# Mutating a minibinder against a SnoaL-like domain

The binder covered a surface where a target helix lay beside strands and loops, forming a patch of aromatic and aliphatic side chains bordered by lysines and acidic residues. The target was a SnoaL-like domain-containing protein from Bacteria candidate phyla.

Target sequence: MDKTHTFNNINNPHNEIAEIEKTIRASIEWAVRGKDRDLMLSTVIKNDELFFFQPDSKSTIRGIKPFIELTDNFFMLPEFKAIRVEIKDMRIHMSPTGKTAWFSCILNDYNEFKGKPAVWENVRWTGVLDKVDGTWKIFQMHFSKAEDLIQGKR

Starting binder, 65 residues: MSSKISEEEFERLADIFASLVPDDKKHIVYFRANMFYDAFKDDDDDYEDFVKELLSLVEKLLKKR

A model of the two together, with the target as the first chain:
């Protein structure tokens, strides 16, 4: 197996990892980048294969349509203000064929709603991307909080 | 205790507010409610603020459609 650094010569593995990271970052940082909705939508597959687990069990996203609904009816509201995104410990791996990738990281996502904090801290964020027509698209993401036995708050 | 919402009270209120919106918008209510709960669960502020914020969201969701 190519360790993602030498024998994926068709796609230049270093450039592919950089493009994958750029896509991942844009998908979460779009709101601090002036609520660039078009940028965010460019990072995901725009069909029913899109899937996100959210930290709670009742807001799972199944398909592009509910994701657009959440975006337009929450994140795009004037009351929602994105403050800062911090991404830690990002790891990206490509499949042997170079057409699929997966990632993991720790996410701190600081927002406000009506001036009150709306914050995710130490959220475990993972996902899967596939290369579609020459560009990387997110097909699946998972956001979760660790459940610690003592003083667990997330 | 009445000023600080328990997890069970939070879940019941989220269900009530979600019941007021169409099925295709309920995930928005739950997403917002869970984001508020994390922000306010350790704060002696404010059951009333939680209710007002969710009501405001529901009103917006009903108006947009």
């Amino acid at each position: 197996m190519d360790k993602t650094h030498t024998f994926n010569n068709i796609n230049n593995p270093h450039n592919e990892i950089a493009e994958i990271e750029k896509t991942i970052r844009a998908s979460i940082e779009w709101a601090v980048r002036g609520k660039d909705r078009d940028l965010m939508l460019s990072t995901v597959i725009k069909n029913d294969e899109l899937f996100f687990f959210q930290p709670d069990s009742k807001s799972t996203i199944r398909g592009i349509k509910p994701f657009i609904e959440l975006t337009d009816n929450f994140f795009m509201l004037p009351e929602f203000k994105a403050i800062r995104v911090e991404i830690k410990d990002m790891r990206i791996h490509m499949s042997p064929t170079g057409k699929t990738a997966w990632f993991s990281c720790i996410l701190n996502d600081y927002n406000e709603f009506k001036g009150k904090p709306a914050v995710w801290e130490n959220v475990r964020w993972t996902g899967v991307l596939d290369k579609v027509d020459g560009t990387w698209k997110i097909f699946q993401m998972h956001f979760s909080k660790a459940e610690d036995l003592i003083q667990g708050k997330r | 205790m009445s000023s600080k919402i328990s997890e069970e009270e939070f879940e019941r209120l989220a269900d009530i507010f979600a019941s007021l919106v169409p099925d295709d918008k309920k995930h928005i209510v739950y997403f917002r409610a869970n984001m508020f709960y994390d922000a306010f669960k350790d704060d002696d502020d404010d059951y009333e603020d939680f209710v007002k914020e969710l009501l405001s969201l529901v009103e917006k969701l009903l108006k947009k459609r």

All structures and outcomes came from computational prediction, and none was measured. Each trial was built on and compared with the working design, the best up to that point.

## Trial 1: N34L

Asn34, in binder helix 2, lay against target Asp56. N34L left the binder with about the same predicted affinity and was not kept. Leucine touched the same aspartate, suggesting that a polar side chain was not essential here.

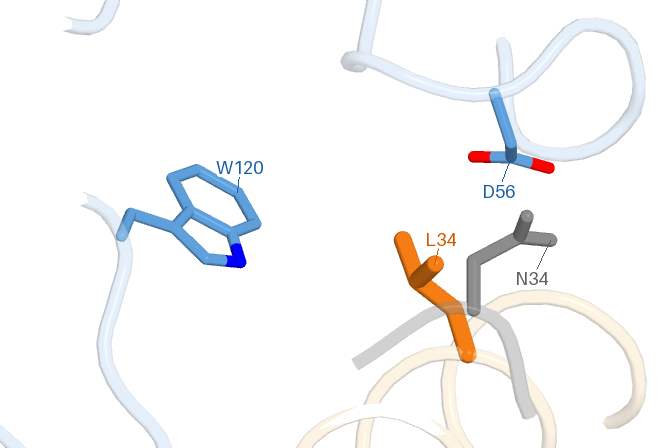
N34L beside target Asp56 and Trp120, with the old side chain gray, the new one orange and target residues blue. These views use one predicted model apiece and draw its polar contacts as dashes; the description keeps to bonds found in a majority of the models.

## Trial 2: S56R

Ser56, in binder helix 3, hydrogen-bonded to target Lys114. The computed change in binding was negligible, so serine stayed. Arginine made no lasting target contact, which implied that the hydrogen bond contributed little.

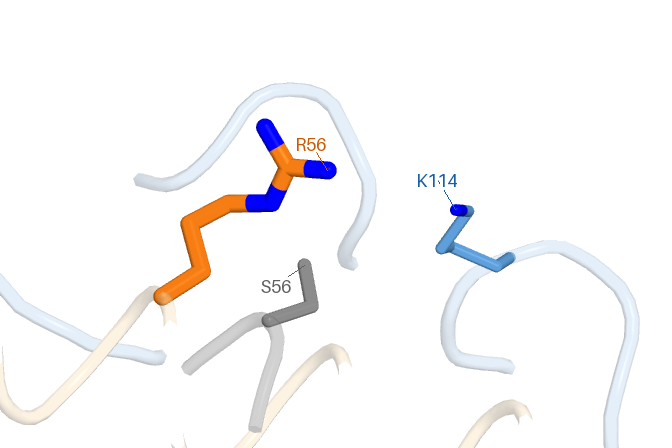
S56R with target Lys114.

## Trial 3: F31H

Phe31, in binder helix 2, nestled among target Gln54, Ser59, Leu70, Phe74, Phe75 and Trp120. With F31H, the complex was predicted to form less readily, and the mutation was dropped. The binder shifted, and histidine reached only Leu70, Phe74 and Phe75 of these. Its smaller, more polar ring probably suited this largely hydrophobic pocket less well.

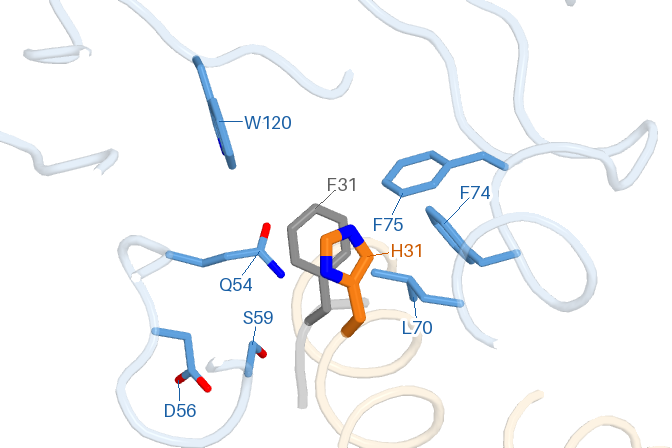
F31H among target Gln54, Ser59, Leu70, Phe74, Phe75 and Trp120.

## Trial 4: F31M/L57I

Binder Phe31 occupied that pocket, while Leu57 in helix 3 grazed target Asn73 and Leu77. Computed binding was flat against the working design, which stood. Methionine retained target Gln54, Ser59, Leu70 and Phe74, and isoleucine made no stable contact. A flexible, nonpolar chain may have partly replaced the ring.

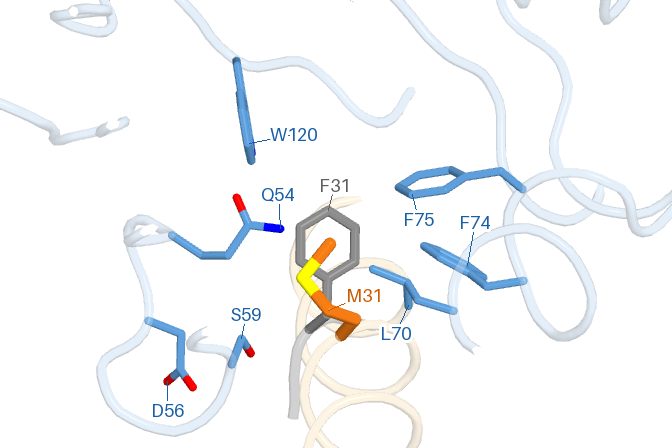
F31M among target Gln54, Ser59, Leu70, Phe74, Phe75 and Trp120.

## Trial 5: D42G/L57E

Binder Asp42 sat in a loop without a persistent target contact, and Leu57 skimmed target Asn73 and Leu77. The predicted effect was, in a word, neutral, and neither mutation was kept. Glycine stayed clear of the target and glutamate only brushed Asn73, so little direct contact seemed to be at stake.

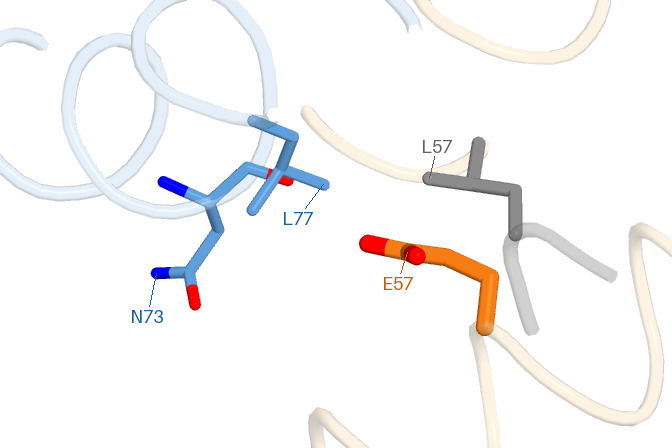
L57E near target Asn73 and Leu77.

## Trial 6: F31L

This mutation again replaced the binder's ring in the pocket lined by target Leu70, Phe74 and Phe75. It left a much weaker predicted binder and was discarded. No reliable binding position emerged. Hydrophobicity alone was apparently insufficient: branched leucine may have lacked both phenylalanine's reach and methionine's flexibility.

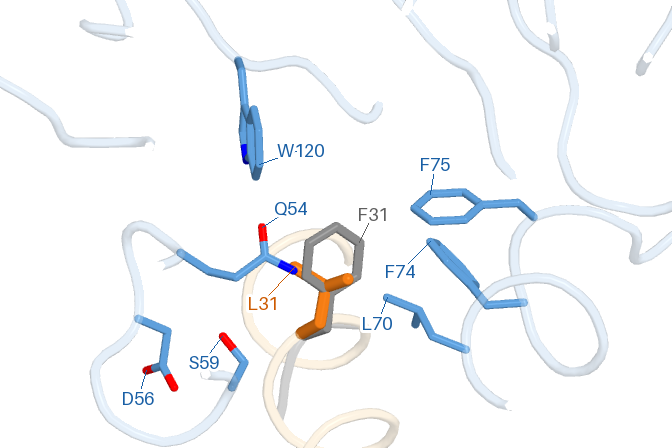
F31L with target Leu70, Phe74, Phe75 and Trp120.

## Trial 7: Y30D/A39L/K64A

In binder helix 2, Tyr30 rested on target Lys58 and Ala39 grazed target Pro117. Near the binder's C-terminus, Lys64 hydrogen-bonded to target Asn73 and the Asp72 backbone. Predicted binding fell sharply, and the set was rejected. The complex could not be modelled with confidence. Lost packing, crowding or lost hydrogen bonds could each have contributed.

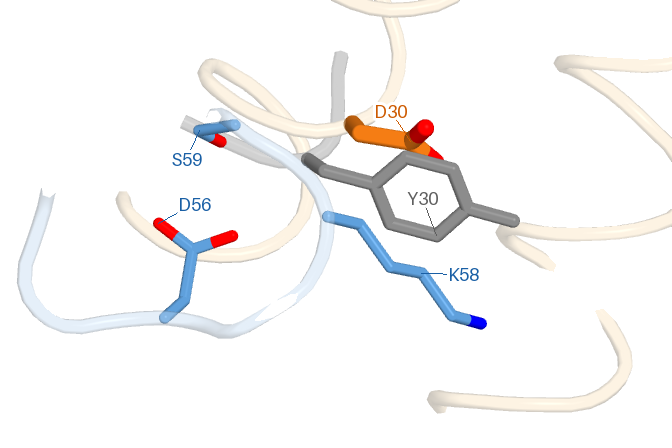
Y30D near target Asp56, Lys58 and Ser59.

## Trial 8: S56D/R65N

Binder Ser56 hydrogen-bonded to target Lys114, while the terminal Arg65 had no regular partner on the target. The complex was expected to form about as readily, so the working design stood. Aspartate formed a salt bridge with Lys114 and asparagine remained free. The cost of shedding water may have offset the new charge pairing.

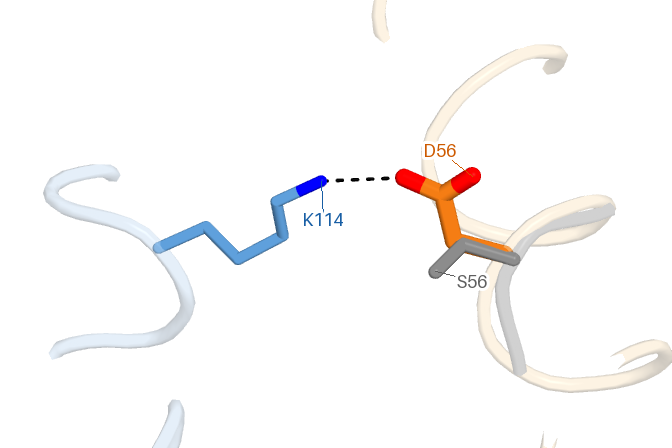
S56D with target Lys114.

## Trial 9: E53Y

Glu53, in binder helix 3, lay against target Lys114 and formed a salt bridge with it. The computed outcome was negative for binding, and glutamate stayed. Tyrosine touched target Phe113, Lys114 and Lys116, but this broader packing apparently could not replace the charge pair.

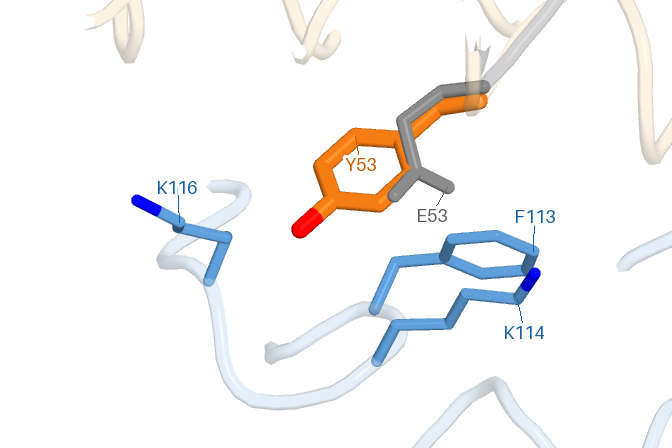
E53Y beside target Phe113, Lys114 and Lys116.

## Trial 10: Y30F

Binder Tyr30 leaned on target Lys58. The prediction came out neutral, and Y30F was not adopted. Phenylalanine preserved the contact, suggesting that the hydroxyl was dispensable.

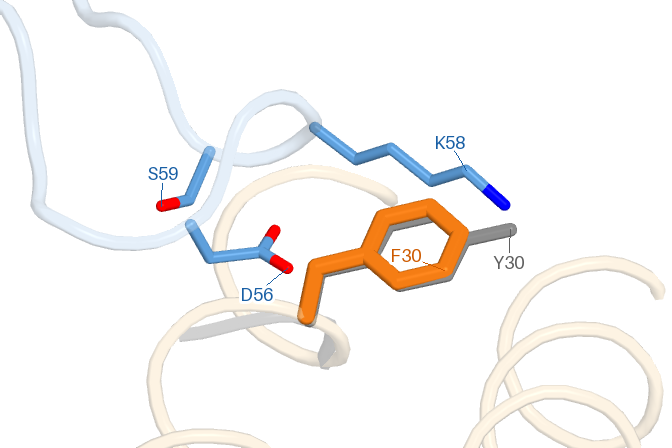
Y30F near target Asp56, Lys58 and Ser59.

## Trial 11: F40Y

Phe40, in binder helix 2, only just reached target Lys116. F40Y left an equally good predicted binder and was set aside. Tyrosine settled against the lysine, a contact probably too peripheral to matter.

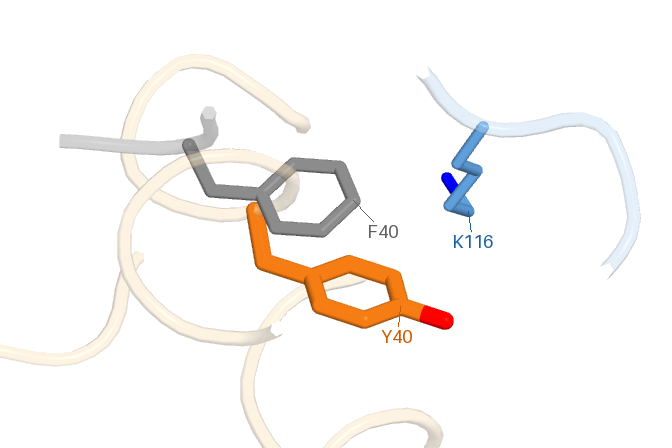
F40Y with target Lys116.

## Trial 12: K25Y

Lys25, in a binder loop, formed a salt bridge with target Glu69. Computed binding showed no real change, so lysine remained. Tyrosine lay against Glu69 instead, suggesting that this charge pair was replaceable.

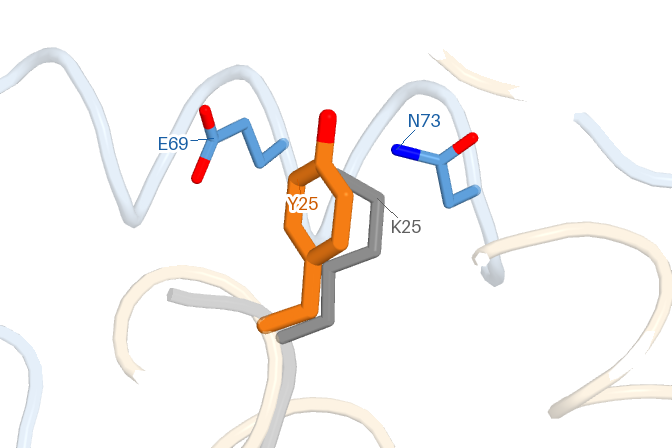
K25Y near target Glu69 and Asn73.

## Trial 13: H27N/R65Q

His27, in binder helix 2, touched target Ser59 and Pro66 and hydrogen-bonded to the Pro66 backbone. Binder Arg65 made no lasting contact. The complex was predicted to form less readily, and the pair was dropped. Asparagine kept only Ser59, and glutamine stayed free. Losing the hold on Pro66 was the likelier cause, though it was not tested alone.

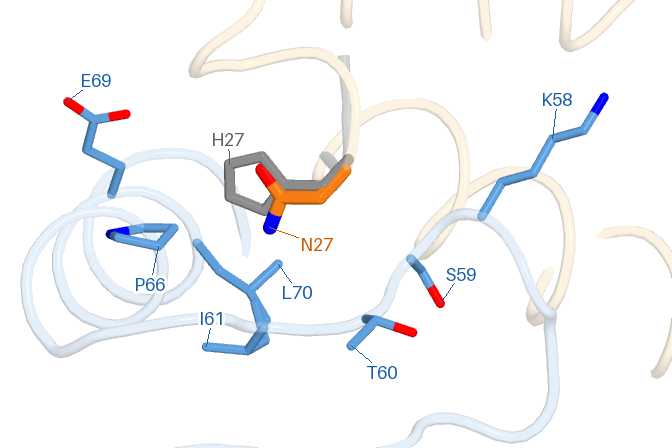
H27N near target Ser59, Ile61 and Pro66.

## Trial 14: M35E/L61D

Met35, in binder helix 2, touched target Phe74 and Ala118, while Leu61 in helix 3 met target Asn73. The computed outcome was strongly negative, and both mutations were discarded. No dependable bound arrangement was found. Two new charges may have disturbed the interface or the binder's own packing, but their effects could not be separated.

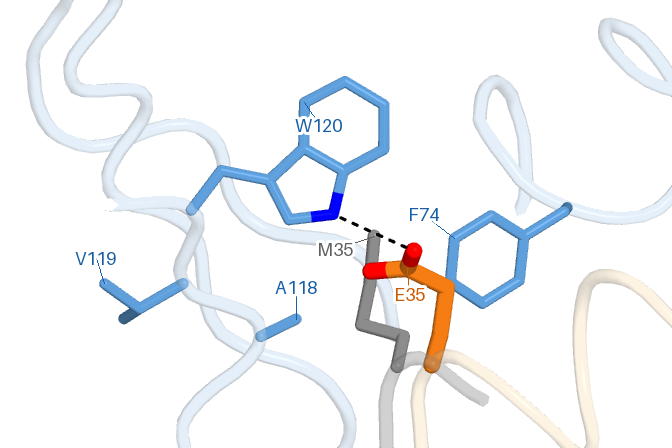
M35E with target Phe74, Ala118 and Trp120.

## Trial 15: M35I/L57F

Binder Met35 rested on target Phe74 and Ala118, and Leu57 lightly touched target Asn73 and Leu77. In a word, the prediction was better, and this became the working design. Isoleucine kept methionine's partners, while phenylalanine reached target Phe74, Leu77 and Phe113. The added nonpolar packing plausibly helped, although neither mutation was isolated.

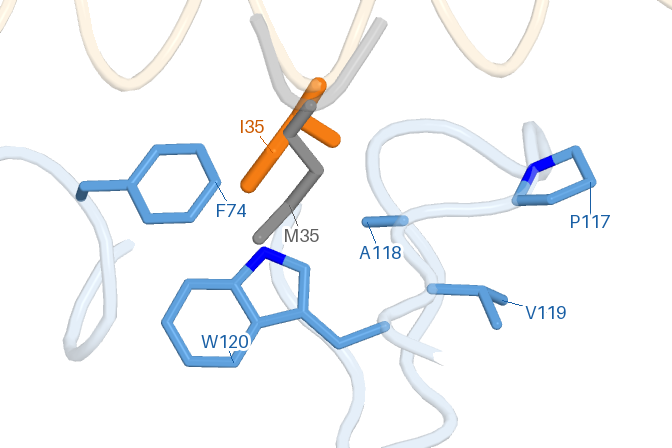
M35I with target Phe74, Ala118 and Trp120.

## Trial 16: I35E

Binder Ile35 now lay on target Phe74 and Ala118. I35E left a stronger predicted binder and was carried forward. Glutamate packed against target Trp120 and hydrogen-bonded to it, which may have compensated for placing a charge beside aromatic rings. The failure in trial 14 therefore probably reflected L61D or the different surroundings, including the leucine then at binder position 57.

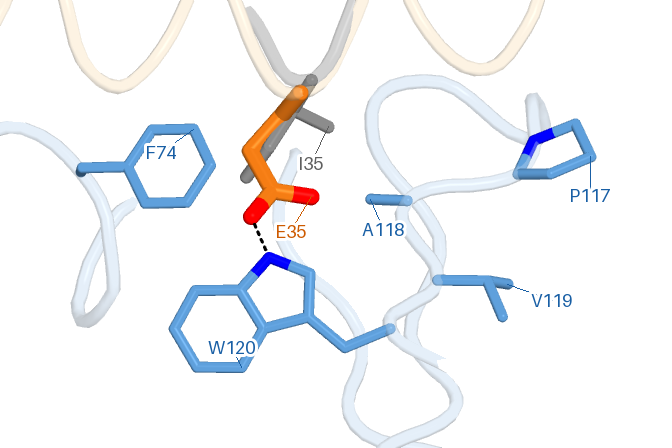
I35E with target Phe74, Ala118 and Trp120.

## Trial 17: E53D

Binder Glu53 paired with target Lys114. Predicted binding increased, and E53D joined the working design. The shorter aspartate kept the salt bridge, though it sat near the like-charged target Glu79. Binder Arg32 gained a salt bridge to Glu79 while nearing Lys114, and the binder's Phe31 gained a backbone hydrogen bond to target Ser59. Binder Phe57 lost contact with target Phe74 and Phe113. These mixed changes offered no single explanation.

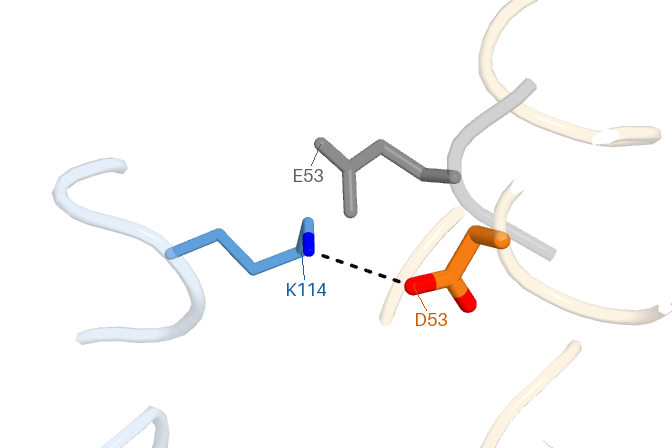
E53D with target Lys114.

## Trial 18: D53Y

Binder Asp53 held the salt bridge to target Lys114. With D53Y, the complex was expected to form far less readily, so aspartate stayed. Tyrosine merely lay against the lysine, and the bonds that binder Arg32 and Phe31 had just gained disappeared. Together with trial 9, this pointed to a preference for negative charge here.

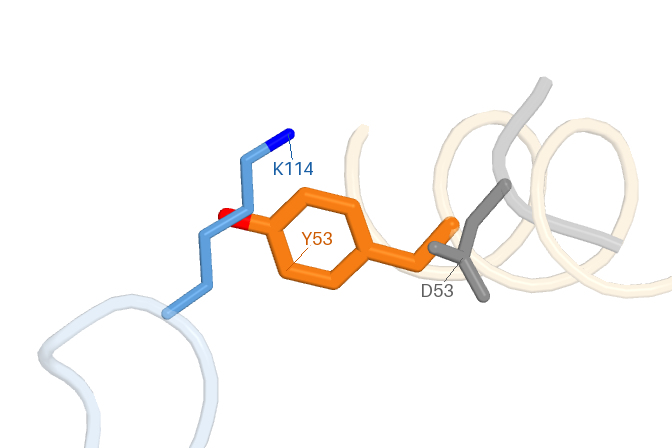
D53Y with target Lys114.

## Trial 19: I5L/E35I/D38I

Binder Ile5 sat in a loop with no stable target contact. In helix 2, Glu35 by now rested on target Phe74, and Asp38 grazed target Pro117. The computed outcome was positive for binding, and all three mutations were kept. Ile35 touched target Phe74, Phe80, Phe113, Ala118 and Trp120, Ile38 covered Ala118 and Trp120, and Leu5 remained unengaged. The two isoleucines probably formed a joint nonpolar patch, though no single mutation could be credited.

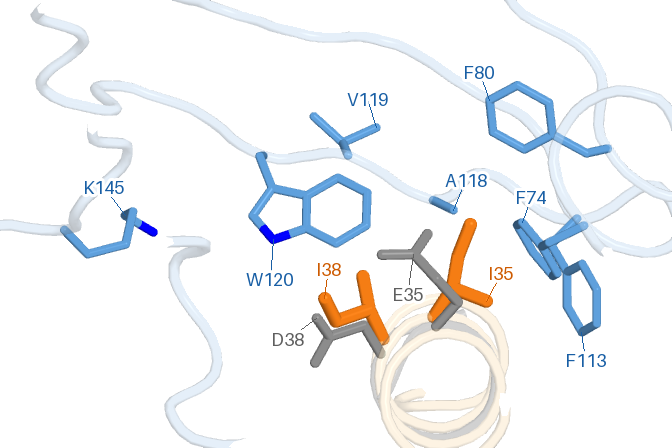
E35I/D38I among target Phe74, Phe80, Phe113, Ala118 and Trp120.

## The resulting design

The best design overall came from trial 19 and differed from the start by I5L/M35I/D38I/E53D/L57F. Its interface was modelled confidently, and its predicted binding was far better than the starting binder's.

Final sequence: MSSKLSEEEFERLADIFASLVPDDKKHIVYFRANIFYIAFKDDDDDYEDFVKDLLSFVEKLLKKR

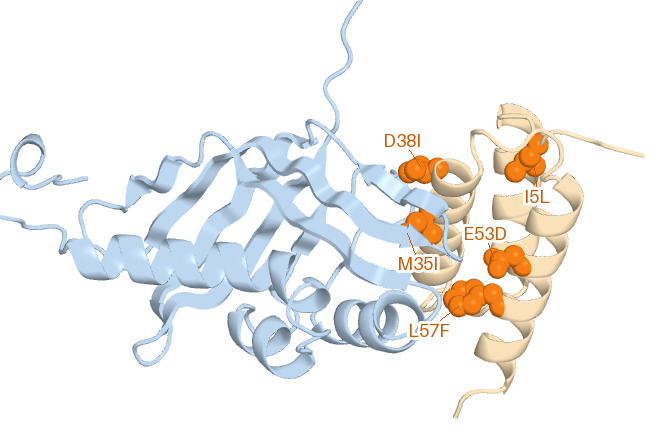
The final complex, with the target pale blue, the binder pale orange and side chains differing from the start as orange spheres.

## What the target wanted

The predictions favored an interface carried by binder helix 2, with phenylalanine at position 31 in the pocket around target Leu70, Phe74 and Phe75. Methionine was tolerated there alongside L57I. They also favored keeping binder His27 against target Pro66 and placing isoleucines at binder positions 35 and 38 over target Ala118 and Trp120. Position 35 depended on context, since glutamate had beaten isoleucine while Asp38 and Glu53 were present.

At the rim, the predictions favored an acid at binder position 53, preferably aspartate, facing target Lys114. Binder positions 25, 34, 40 and 56 accepted the substitutions tried, as did position 30 when it kept a ring. Phe57 was retained but ended without a firm target contact.

The changes to avoid in the binder, by these predictions, were leucine or histidine at 31, tyrosine at 53, and the combinations H27N/R65Q, Y30D/A39L/K64A and M35E/L61D.